A site that mixes exposed prolines, leucines and methionine with charged side chains and a loop poses a chemical problem: a binder has to cover the nonpolar surface without stranding polar groups away from water. Here the site belongs to cobalt-precorrin-2 C20-methyltransferase, and the binder is a helical miniprotein of 71 residues.

Target sequence: MQSTTRTSDGSRDLDALLHEHGLRNTPQRQLIYRIVSSSPQHVSAVHIQRQLEDLMPGISLPTVYATLELFAELGIVHKMAMVDGAMLYDTGQQRPHAHMVCRECGRIFDLDIPPVNSAEINAASEHGFTVDSGDLVLHGLCGDCRARLAGTLPSPTTAD

Starting binder: SNVPEYFRRLRRIGINEYGLTEEQYKELAEDLKRRMDKIYKELGGKYDPDFDVLYTMFKALARRRFGVVIQ

The two are predicted to dock like this:
């Protein structure tokens, strides 16, 4: 059993990583990282900019986007392009993982499983293909939407 | 850090170039100082403000509180 879940040094790791690359850890960089790292889901630059308004009013969306792109280039955050062209970010420095897309609300959820398993890798290798990476996106219905739609359907029996 | 110099520059710009009253400037400066303190605490005492960040916030607050548009 390996210690694979996370490190306790997240914010201190940011300081060290930026300084290793000769970069200042400016207040906007620190605050943006805290929002991305504290979110349980992928976030957009728009979402981050909206959250920053309370502490740092007037921060521009281009500034947030440039910071996230810098973080992605440095490997501090992981970015994912959606089919509609929206760019989402998380600190996804852990293992690659799968995603679930709700057909009703459009939200994207992380699923902490490998996107490619040994079975798929082995099958590809039997065809002479070396697998470098893969993505797994599951399309369906999230729990909130399932509950809401169930509320519009006949209730189960109230039998004792 | 040159924070006192930054506030002197903000005052000159706000009052002389964009028509803030002294009282309006003081309200903005006090708000900005509270936000700087919050940011400083949020970042564990590792906050190095620069004028561009302060000016960006100053412009937004002037518009929000007084409807004064600072370029």
């Amino acid at each position: 059993m390996q210690s694979t879940t996370r490190t306790s040094d997240g914010s201190r790791d940011l300081d060290a990583l930026l300084h290793e690359h000769g970069l200042r850890n400016t207040p906007q960089r620190q605050l943006i990282y805290r929002i991305v790292s504290s979110s349980p889901q992928h976030v957009s630059a728009v979402h981050i900019q909206r959250q920053l308004e309370d502490l740092m009013p007037g921060i521009s969306l281009p500034t947030v986007y440039a910071t996230l792109e810098l973080f992605a280039e440095l490997g501090i955050v992981h970015k994912m392009a959606m089919v509609d062209g929206a760019m989402l970010y998380d600190t996804g420095q852990q293992r690659p993982h799968a995603h679930m897309v709700c057909r009703e609300c459009g939200r994207i959820f992380d699923l902490d499983i490998p996107p490619v398993n040994s079975a798929e890798i082995n099958a590809a290798s039997e065809h002479g293909f070396t697998v470098d990476s893969g993505d797994l996106v599951l399309h369906g219905l999230c729990g909130d939407c399932r509950a809401r739609l169930a509320g519009t359907l006949p209730s189960p029996t109230t039998a004792d | 850090s040159n924070v006192p110099e930054y506030f002197r520059r903000l005052r000159r710009i706000g009052i002389n170039e964009y028509g803030l009253t002294e009282e309006q400037y003081k309200e903005l400066a006090e708000d900005l100082k509270r936000r700087m303190d919050k940011i400083y605490k949020e970042l564990g005492g590792k906050y190095d403000p620069d004028f561009d960040v302060l000016y960006t916030m100053f412009k937004a607050l002037a518009r929000r509180r007084f409807g004064v548009v600072i370029q």

Every structure and outcome below is a computed prediction, and none is a measurement. All substitutions are in the binder, and each candidate is built on the running best and compared with it. Substitutions carry forward only when a candidate becomes the running best.

## Candidate 1

Binder Glu42, in helix 2, hydrogen-bonds through its backbone to target Arg34, while binder Asp48, in a loop, grazes target Arg24 and Pro27. How does Glu42→Arg/Asp48→Ser alter the interaction?

Result: The predicted interaction is diminished. Arg42 keeps the backbone bond, and Ser48 makes no lasting contact. Added positive charge near target Arg34 and Arg24 may be unfavorable, though the two substitutions cannot be judged separately.

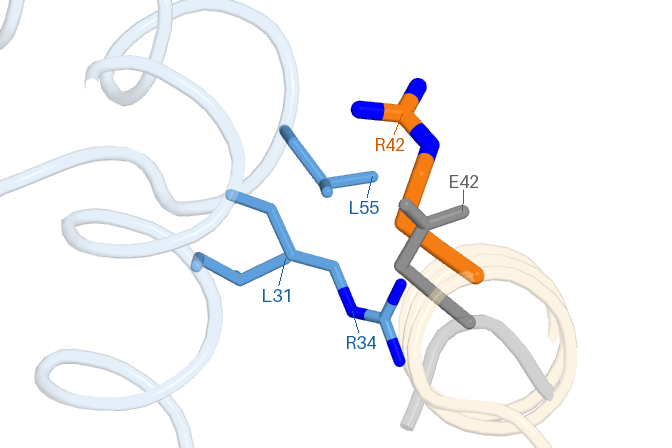
Glu42→Arg, with the old side chain in gray, the new one in orange, and target Leu31, Arg34 and Leu55 in blue. Each close-up shows one of several predicted models, with close polar atoms joined by dashes; the text counts only contacts that most of the models share.

## Candidate 2

The backbone of binder loop residue Lys46 hydrogen-bonds to target Gln30. How would Lys46→Gln change engagement with the target?

Result: Modelled engagement is essentially unchanged. Gln46 bonds to target Ser11 instead, plausibly an even trade of polar contacts.

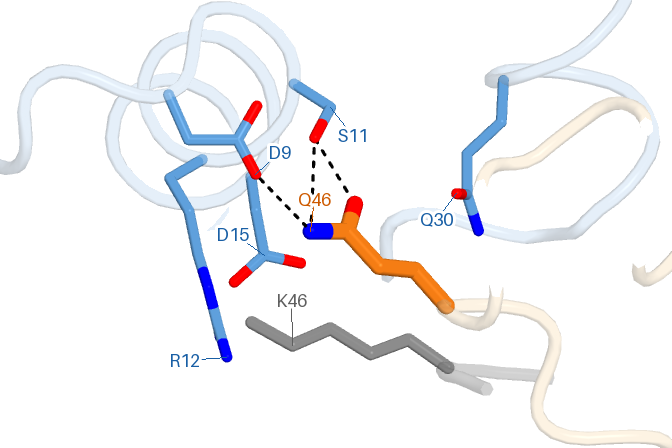
Lys46→Gln, with target Ser11, Arg12, Asp15 and Gln30.

## Candidate 3

Binder Val53, in helix 3, rests against target Met56. Is Val53→Glu an upgrade?

Result: Yes, a predicted upgrade, and it becomes the running best. The binder's new Glu53 only brushes target Pro27, Gln28 and Met56, so direct contacts do not explain the gain. Longer-range electrostatics might contribute.

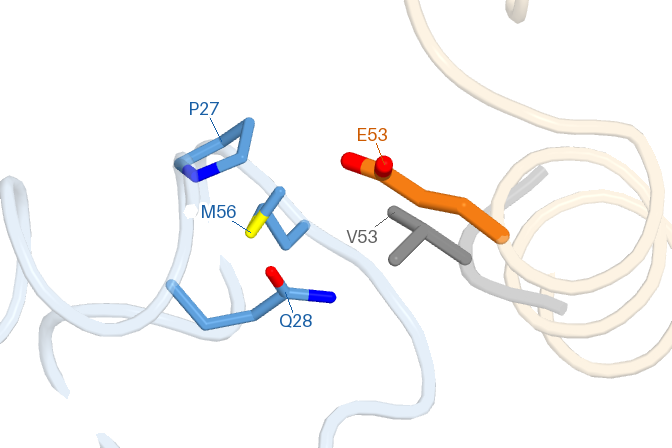
Val53→Glu, with target Pro27, Gln28 and Met56.

## Candidate 4

Binder Arg35, in helix 2, hydrogen-bonds to the backbone of target Asp54. Both it and binder Ala60, in helix 3, lie against target Pro57. What does Arg35→Tyr/Ala60→Met do to the interaction?

Result: The computed interaction is greatly diminished, and no reliable bound arrangement emerges. An aromatic ring and a longer side chain at position 60 may crowd target Pro57, but either substitution could be responsible.

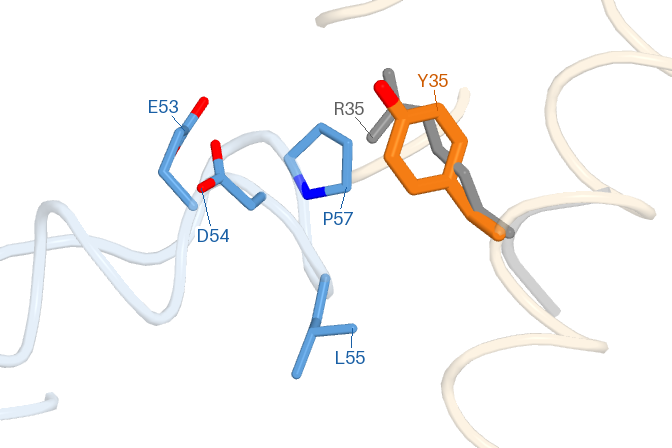
Arg35→Tyr, with target Glu53, Asp54, Leu55 and Pro57.

## Candidate 5

Binder Asn16, in helix 1, has no regular partner on the target, whereas binder Arg35 meets target Pro57 and the Asp54 backbone. How would Asn16→Glu/Arg35→Lys change engagement?

Result: Engagement is expected to stay about the same. Glu16 remains out of contact. Lys35 preserves arginine's contacts and adds a salt bridge to target Asp54, suggesting that either long, positive side chain can serve.

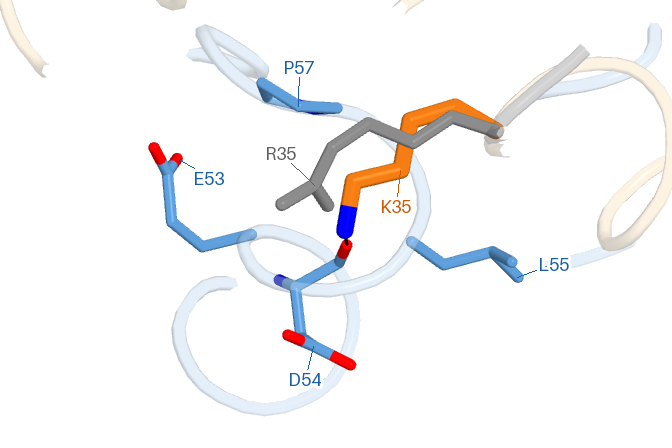
Arg35→Lys, with target Glu53, Asp54, Leu55 and Pro57.

## Candidate 6

In binder helix 2, Lys38 leans on target Leu55, and Leu43 nestles among target Pro27, Gln30 and Leu31. Is Lys38→Val/Leu43→Tyr an upgrade?

Result: No, a large predicted downgrade. Val38 still touches target Leu55. Tyr43 leaves target Leu31 and hydrogen-bonds to the backbone of target Asn25 and Thr26. Binder Arg35 gains a bond to the target Leu55 backbone, while binder Glu42 trades its bond to target Arg34 for packing there and on Leu31. The ring may fit poorly despite the new bonds, although valine could share the blame.

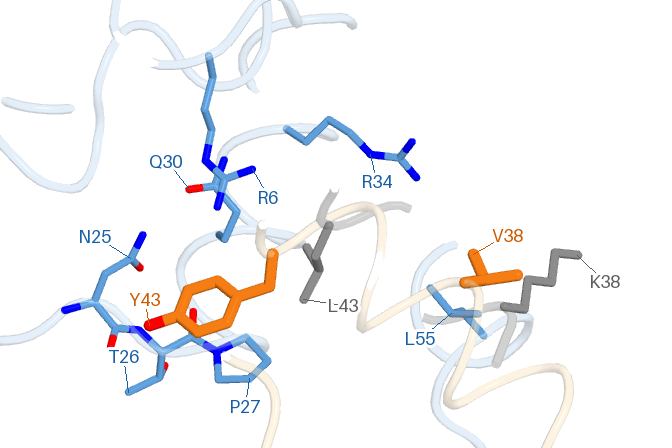
Lys38→Val/Leu43→Tyr, with target Asn25, Thr26, Pro27, Gln30 and Leu55.

## Candidate 7

In binder helix 3, Glu53 skims target Pro27, Gln28 and Met56, and Met57 covers target Met56 and Pro57. How does Glu53→Ser/Met57→Phe alter the interaction?

Result: The predicted interaction is sharply diminished, and the binder cannot be placed with confidence. A rigid ring may fit the target loop less well than flexible methionine, and losing the negative charge may also matter.

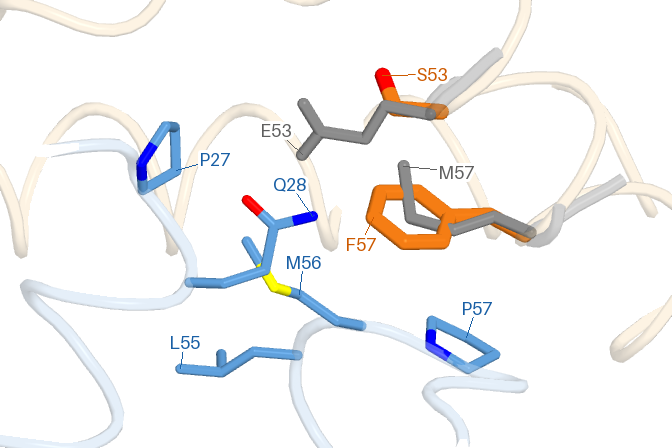
Glu53→Ser/Met57→Phe, with target Pro27, Gln28, Met56 and Pro57.

## Candidate 8

Binder Leu43 contacts target Pro27, Gln30 and Leu31, and binder loop residue Tyr47 lies on the same proline. How would Leu43→Ala/Tyr47→Arg change engagement?

Result: It greatly weakens modelled engagement, leaving no dependable binding geometry. Shortening leucine while exchanging a ring for a charged group probably strips nonpolar cover from target Pro27.

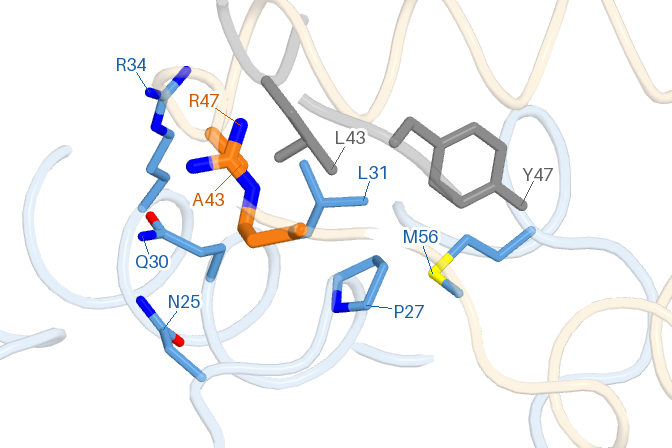
Leu43→Ala/Tyr47→Arg, with target Pro27, Gln30 and Leu31.

## Candidate 9

Neither Arg8 in binder helix 1 nor Arg63 in helix 3 touches the target consistently. Is Arg8→Lys/Arg63→Lys an upgrade?

Result: No, the prediction is more of a sidegrade. The lysines also lack steady contacts and keep the same charge, which likely explains why so little changes.

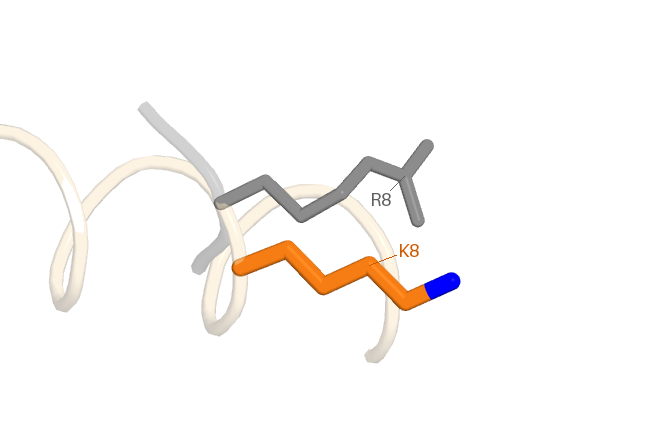
Arg8→Lys, with no target residue near enough to be drawn.

## Candidate 10

The methyl group of binder Ala60 sits against target Pro57. What does Ala60→Val do to the interaction?

Result: The computed interaction is greatly diminished. Val60 still meets target Pro57, so no lost contact accounts for the drop. There may be too little room for a branched side chain, and valine also favors helices less than alanine does.

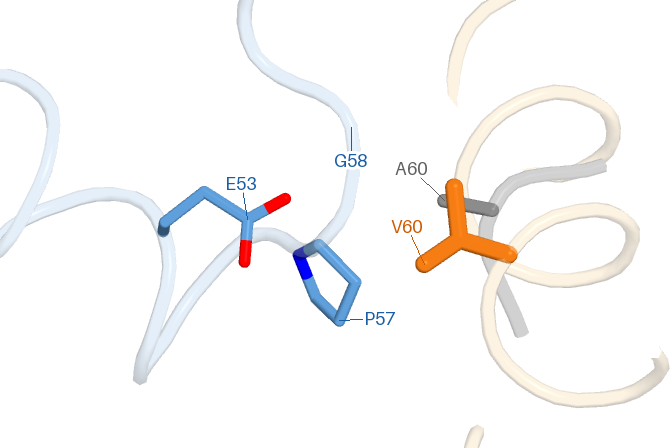
Ala60→Val, with target Glu53, Pro57 and Gly58.

## Candidate 11

Binder Glu53 lightly touches target Pro27, Gln28 and Met56, while Leu61, further along helix 3, contacts target Pro57. How would Glu53→Ser/Leu61→Trp change engagement?

Result: It is predicted to weaken engagement severely. Ser53 settles against target Pro27 and Met56, and Trp61 stays on target Pro57, but the binder shifts: its Arg35 loses target Pro57 and its Leu43 loses target Pro27. Bulky tryptophan may lever the helices out of position, though serine's part is unresolved.

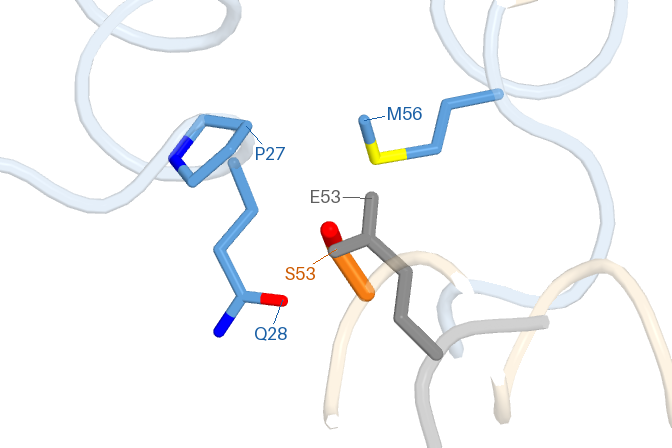
Glu53→Ser, with target Pro27, Gln28 and Met56.

## Candidate 12

Binder Tyr47 rests on target Pro27, and binder Met57 on target Met56 and Pro57. Is Tyr47→Trp/Met57→Tyr an upgrade?

Result: No, a steep predicted downgrade, with no trustworthy placement of the binder. Together with candidate 7, this hints that aromatic rings do not suit binder position 57, although neither ring is tested alone.

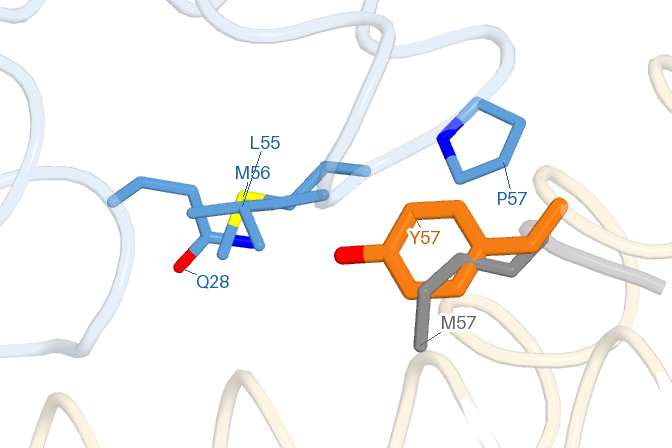
Met57→Tyr, with target Gln28, Leu55, Met56 and Pro57.

## Candidate 13

Binder Lys38 lies along target Leu55, and the backbone of binder Glu42 bonds to target Arg34. How does Lys38→Arg/Glu42→Ala alter the interaction?

Result: The modelled interaction is practically unaltered. Arg38 keeps the packing and adds a salt bridge to target Asp54, while Ala42 retains the backbone bond. The glutamate side chain seems dispensable, and a surface salt bridge may bring little because water competes for both charges.

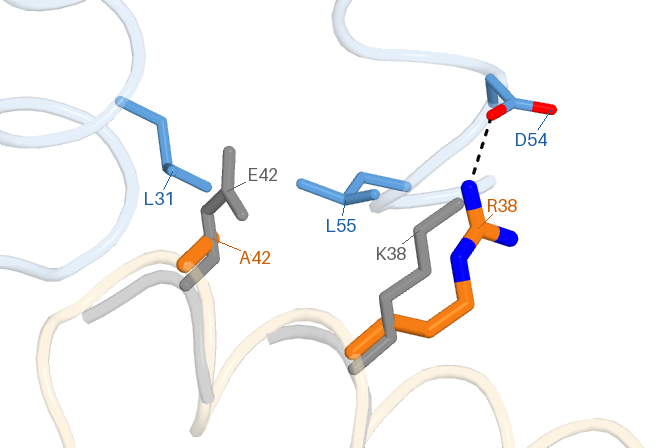
Lys38→Arg/Glu42→Ala, with target Leu31, Asp54 and Leu55.

## Candidate 14

Binder Leu43 fits against target Pro27, Gln30 and Leu31, and binder Glu53 grazes target Pro27, Gln28 and Met56. How would Leu43→Met/Glu53→Asp change engagement?

Result: Predicted engagement stays about level. Met43 exchanges target Leu31 for Asn25 and Thr26, and Asp53 hydrogen-bonds to target Gln28. Binder Arg35 and Ile39 gain contact with target Leu55 and Pro27 respectively, while binder Glu42 loses its backbone bond. These gains and losses may cancel.

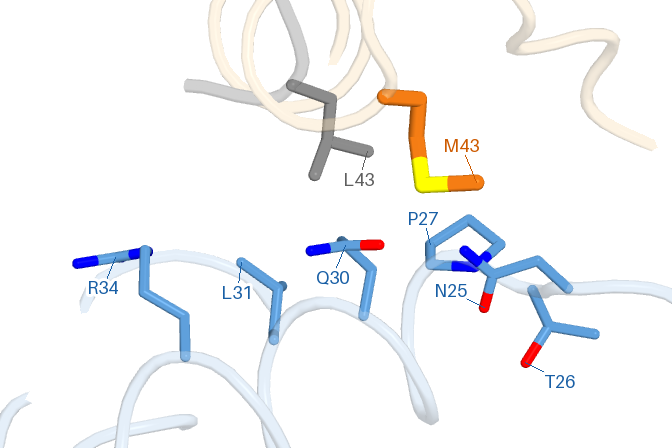
Leu43→Met, with target Asn25, Thr26, Pro27, Gln30 and Leu31.

## Candidate 15

Binder Arg35 reaches target Pro57 and the Asp54 backbone, and binder Glu42 bonds through its own backbone to target Arg34. Is Arg35→Lys/Glu42→Leu an upgrade?

Result: Yes, a computed upgrade, and both substitutions join the running best. Lys35 keeps arginine's contacts, while Leu42 gives up the backbone bond and lies against target Leu31 and Leu55. Since lysine makes little apparent difference in candidate 5, this added nonpolar packing is the likelier cause, though leucine is not tested alone.

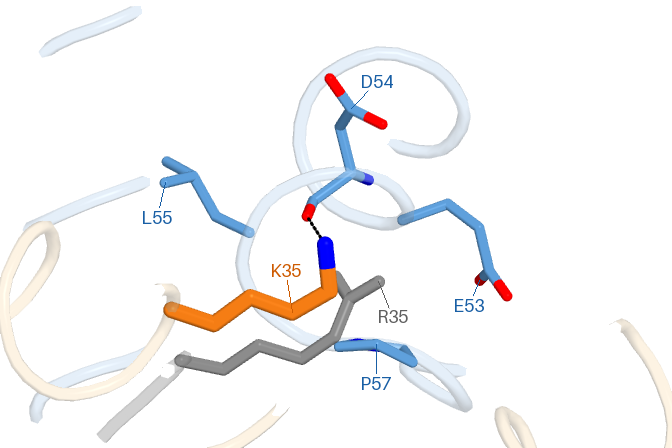
Arg35→Lys, with target Glu53, Asp54, Leu55 and Pro57.

## Candidate 16

In binder helix 3, Thr56 touches target Gly58, and Met57 spans target Met56 and Pro57. What does Thr56→Ile/Met57→Gln do to the interaction?

Result: The interaction is expected to remain much the same. Ile56 and Gln57 keep the same partners. Glutamine is unbranched near the backbone and about as long as methionine, so shape may matter more here than nonpolar character.

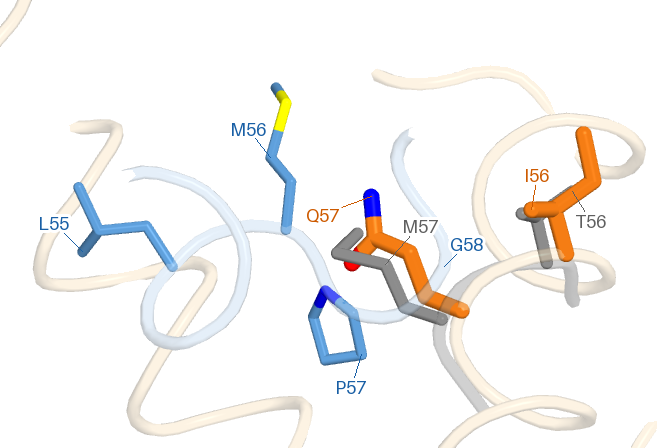
Thr56→Ile/Met57→Gln, with target Leu55, Met56, Pro57 and Gly58.

## Candidate 17

Binder Tyr25, in helix 2, makes no persistent target contact, while binder Met57 lies over target Met56 and Pro57. How would Tyr25→Phe/Met57→Asn change engagement?

Result: It strengthens predicted engagement, and this candidate becomes the running best. Phe25 stays off the interface. Asn57 keeps the packing and hydrogen-bonds to the backbone of target Gly58, and binder Lys35 now also touches target Leu55. A short amide pairing with the loop backbone is a plausible cause, though an indirect effect of Phe25 is possible.

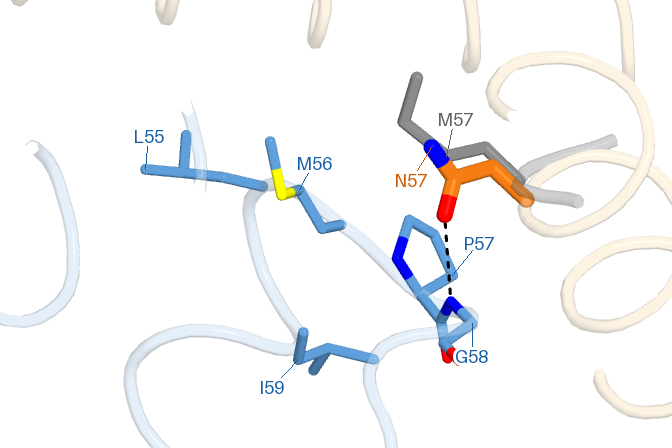
Met57→Asn, with target Met56, Pro57, Gly58 and Ile59.

## Candidate 18

Binder Asn57 rests on target Met56 and Pro57 and bonds to the backbone of target Gly58. Is Asn57→Leu an upgrade?

Result: No, a large predicted downgrade. Leu57 retains only target Met56, and binder Thr56 loses target Gly58. Binder Lys35 gains a salt bridge to target Asp54 but leaves target Leu55. Leucine resembles asparagine in branching, yet its side chain cannot hydrogen-bond, suggesting that the amide helps seat helix 3 on the loop.

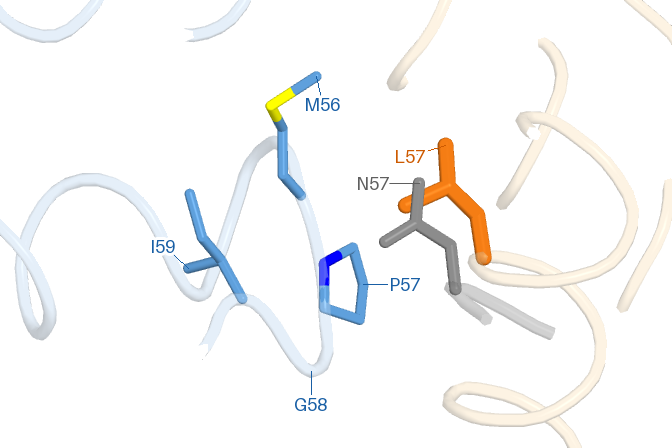
Asn57→Leu, with target Met56, Pro57, Gly58 and Ile59.

## What this target wants

The best design overall is candidate 17, which carries Tyr25→Phe/Arg35→Lys/Glu42→Leu/Val53→Glu/Met57→Asn. It is predicted to engage the target far better than the starting binder, and its interface is modelled with confidence.

Final binder: SNVPEYFRRLRRIGINEYGLTEEQFKELAEDLKRKMDKIYKLLGGKYDPDFDELYTNFKALARRRFGVVIQ

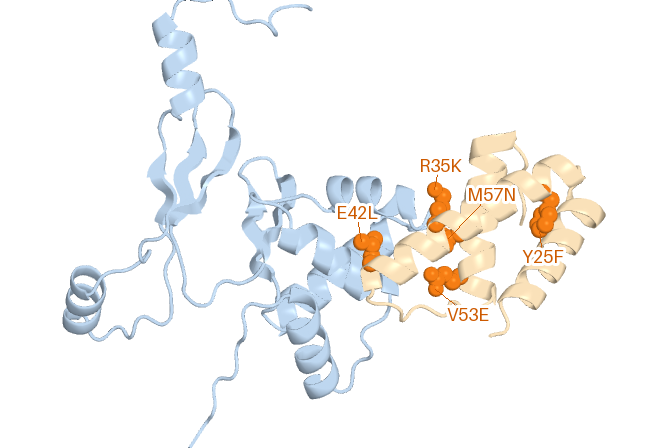
The whole final complex, with the target in pale blue, the binder in pale orange, and side chains that differ from the start as orange spheres.

The predictions favor a nonpolar face, made of binder Ile39, Leu42, Leu43 and Tyr47, over target Pro27, Leu31 and Leu55. Methionine appears acceptable at binder position 43. Lysine or arginine suits binder positions 35 and 38, where a long stem can pack while the charged tip reaches toward target Asp54.

Against the target loop from Met56 to Gly58, they favor asparagine at binder position 57 for its hydrogen bond to the backbone and little alanine at 60, flanked by Thr56 and Leu61. Glutamate is preferred to valine at binder position 53, for reasons the contacts leave open.

The clearest things to avoid in the binder are valine at 60 and leucine in place of Asn57. Aromatic rings at 35, 43, 57 or 61, removing Leu43 and Tyr47 together, and adding net positive charge at 42 and 48 are also disfavored, though that evidence comes from paired substitutions. Extra salt bridges to target Asp54 bring no evident gain, and the predictions instead favor side chains that fit the nonpolar surface closely and give the loop backbone a polar partner.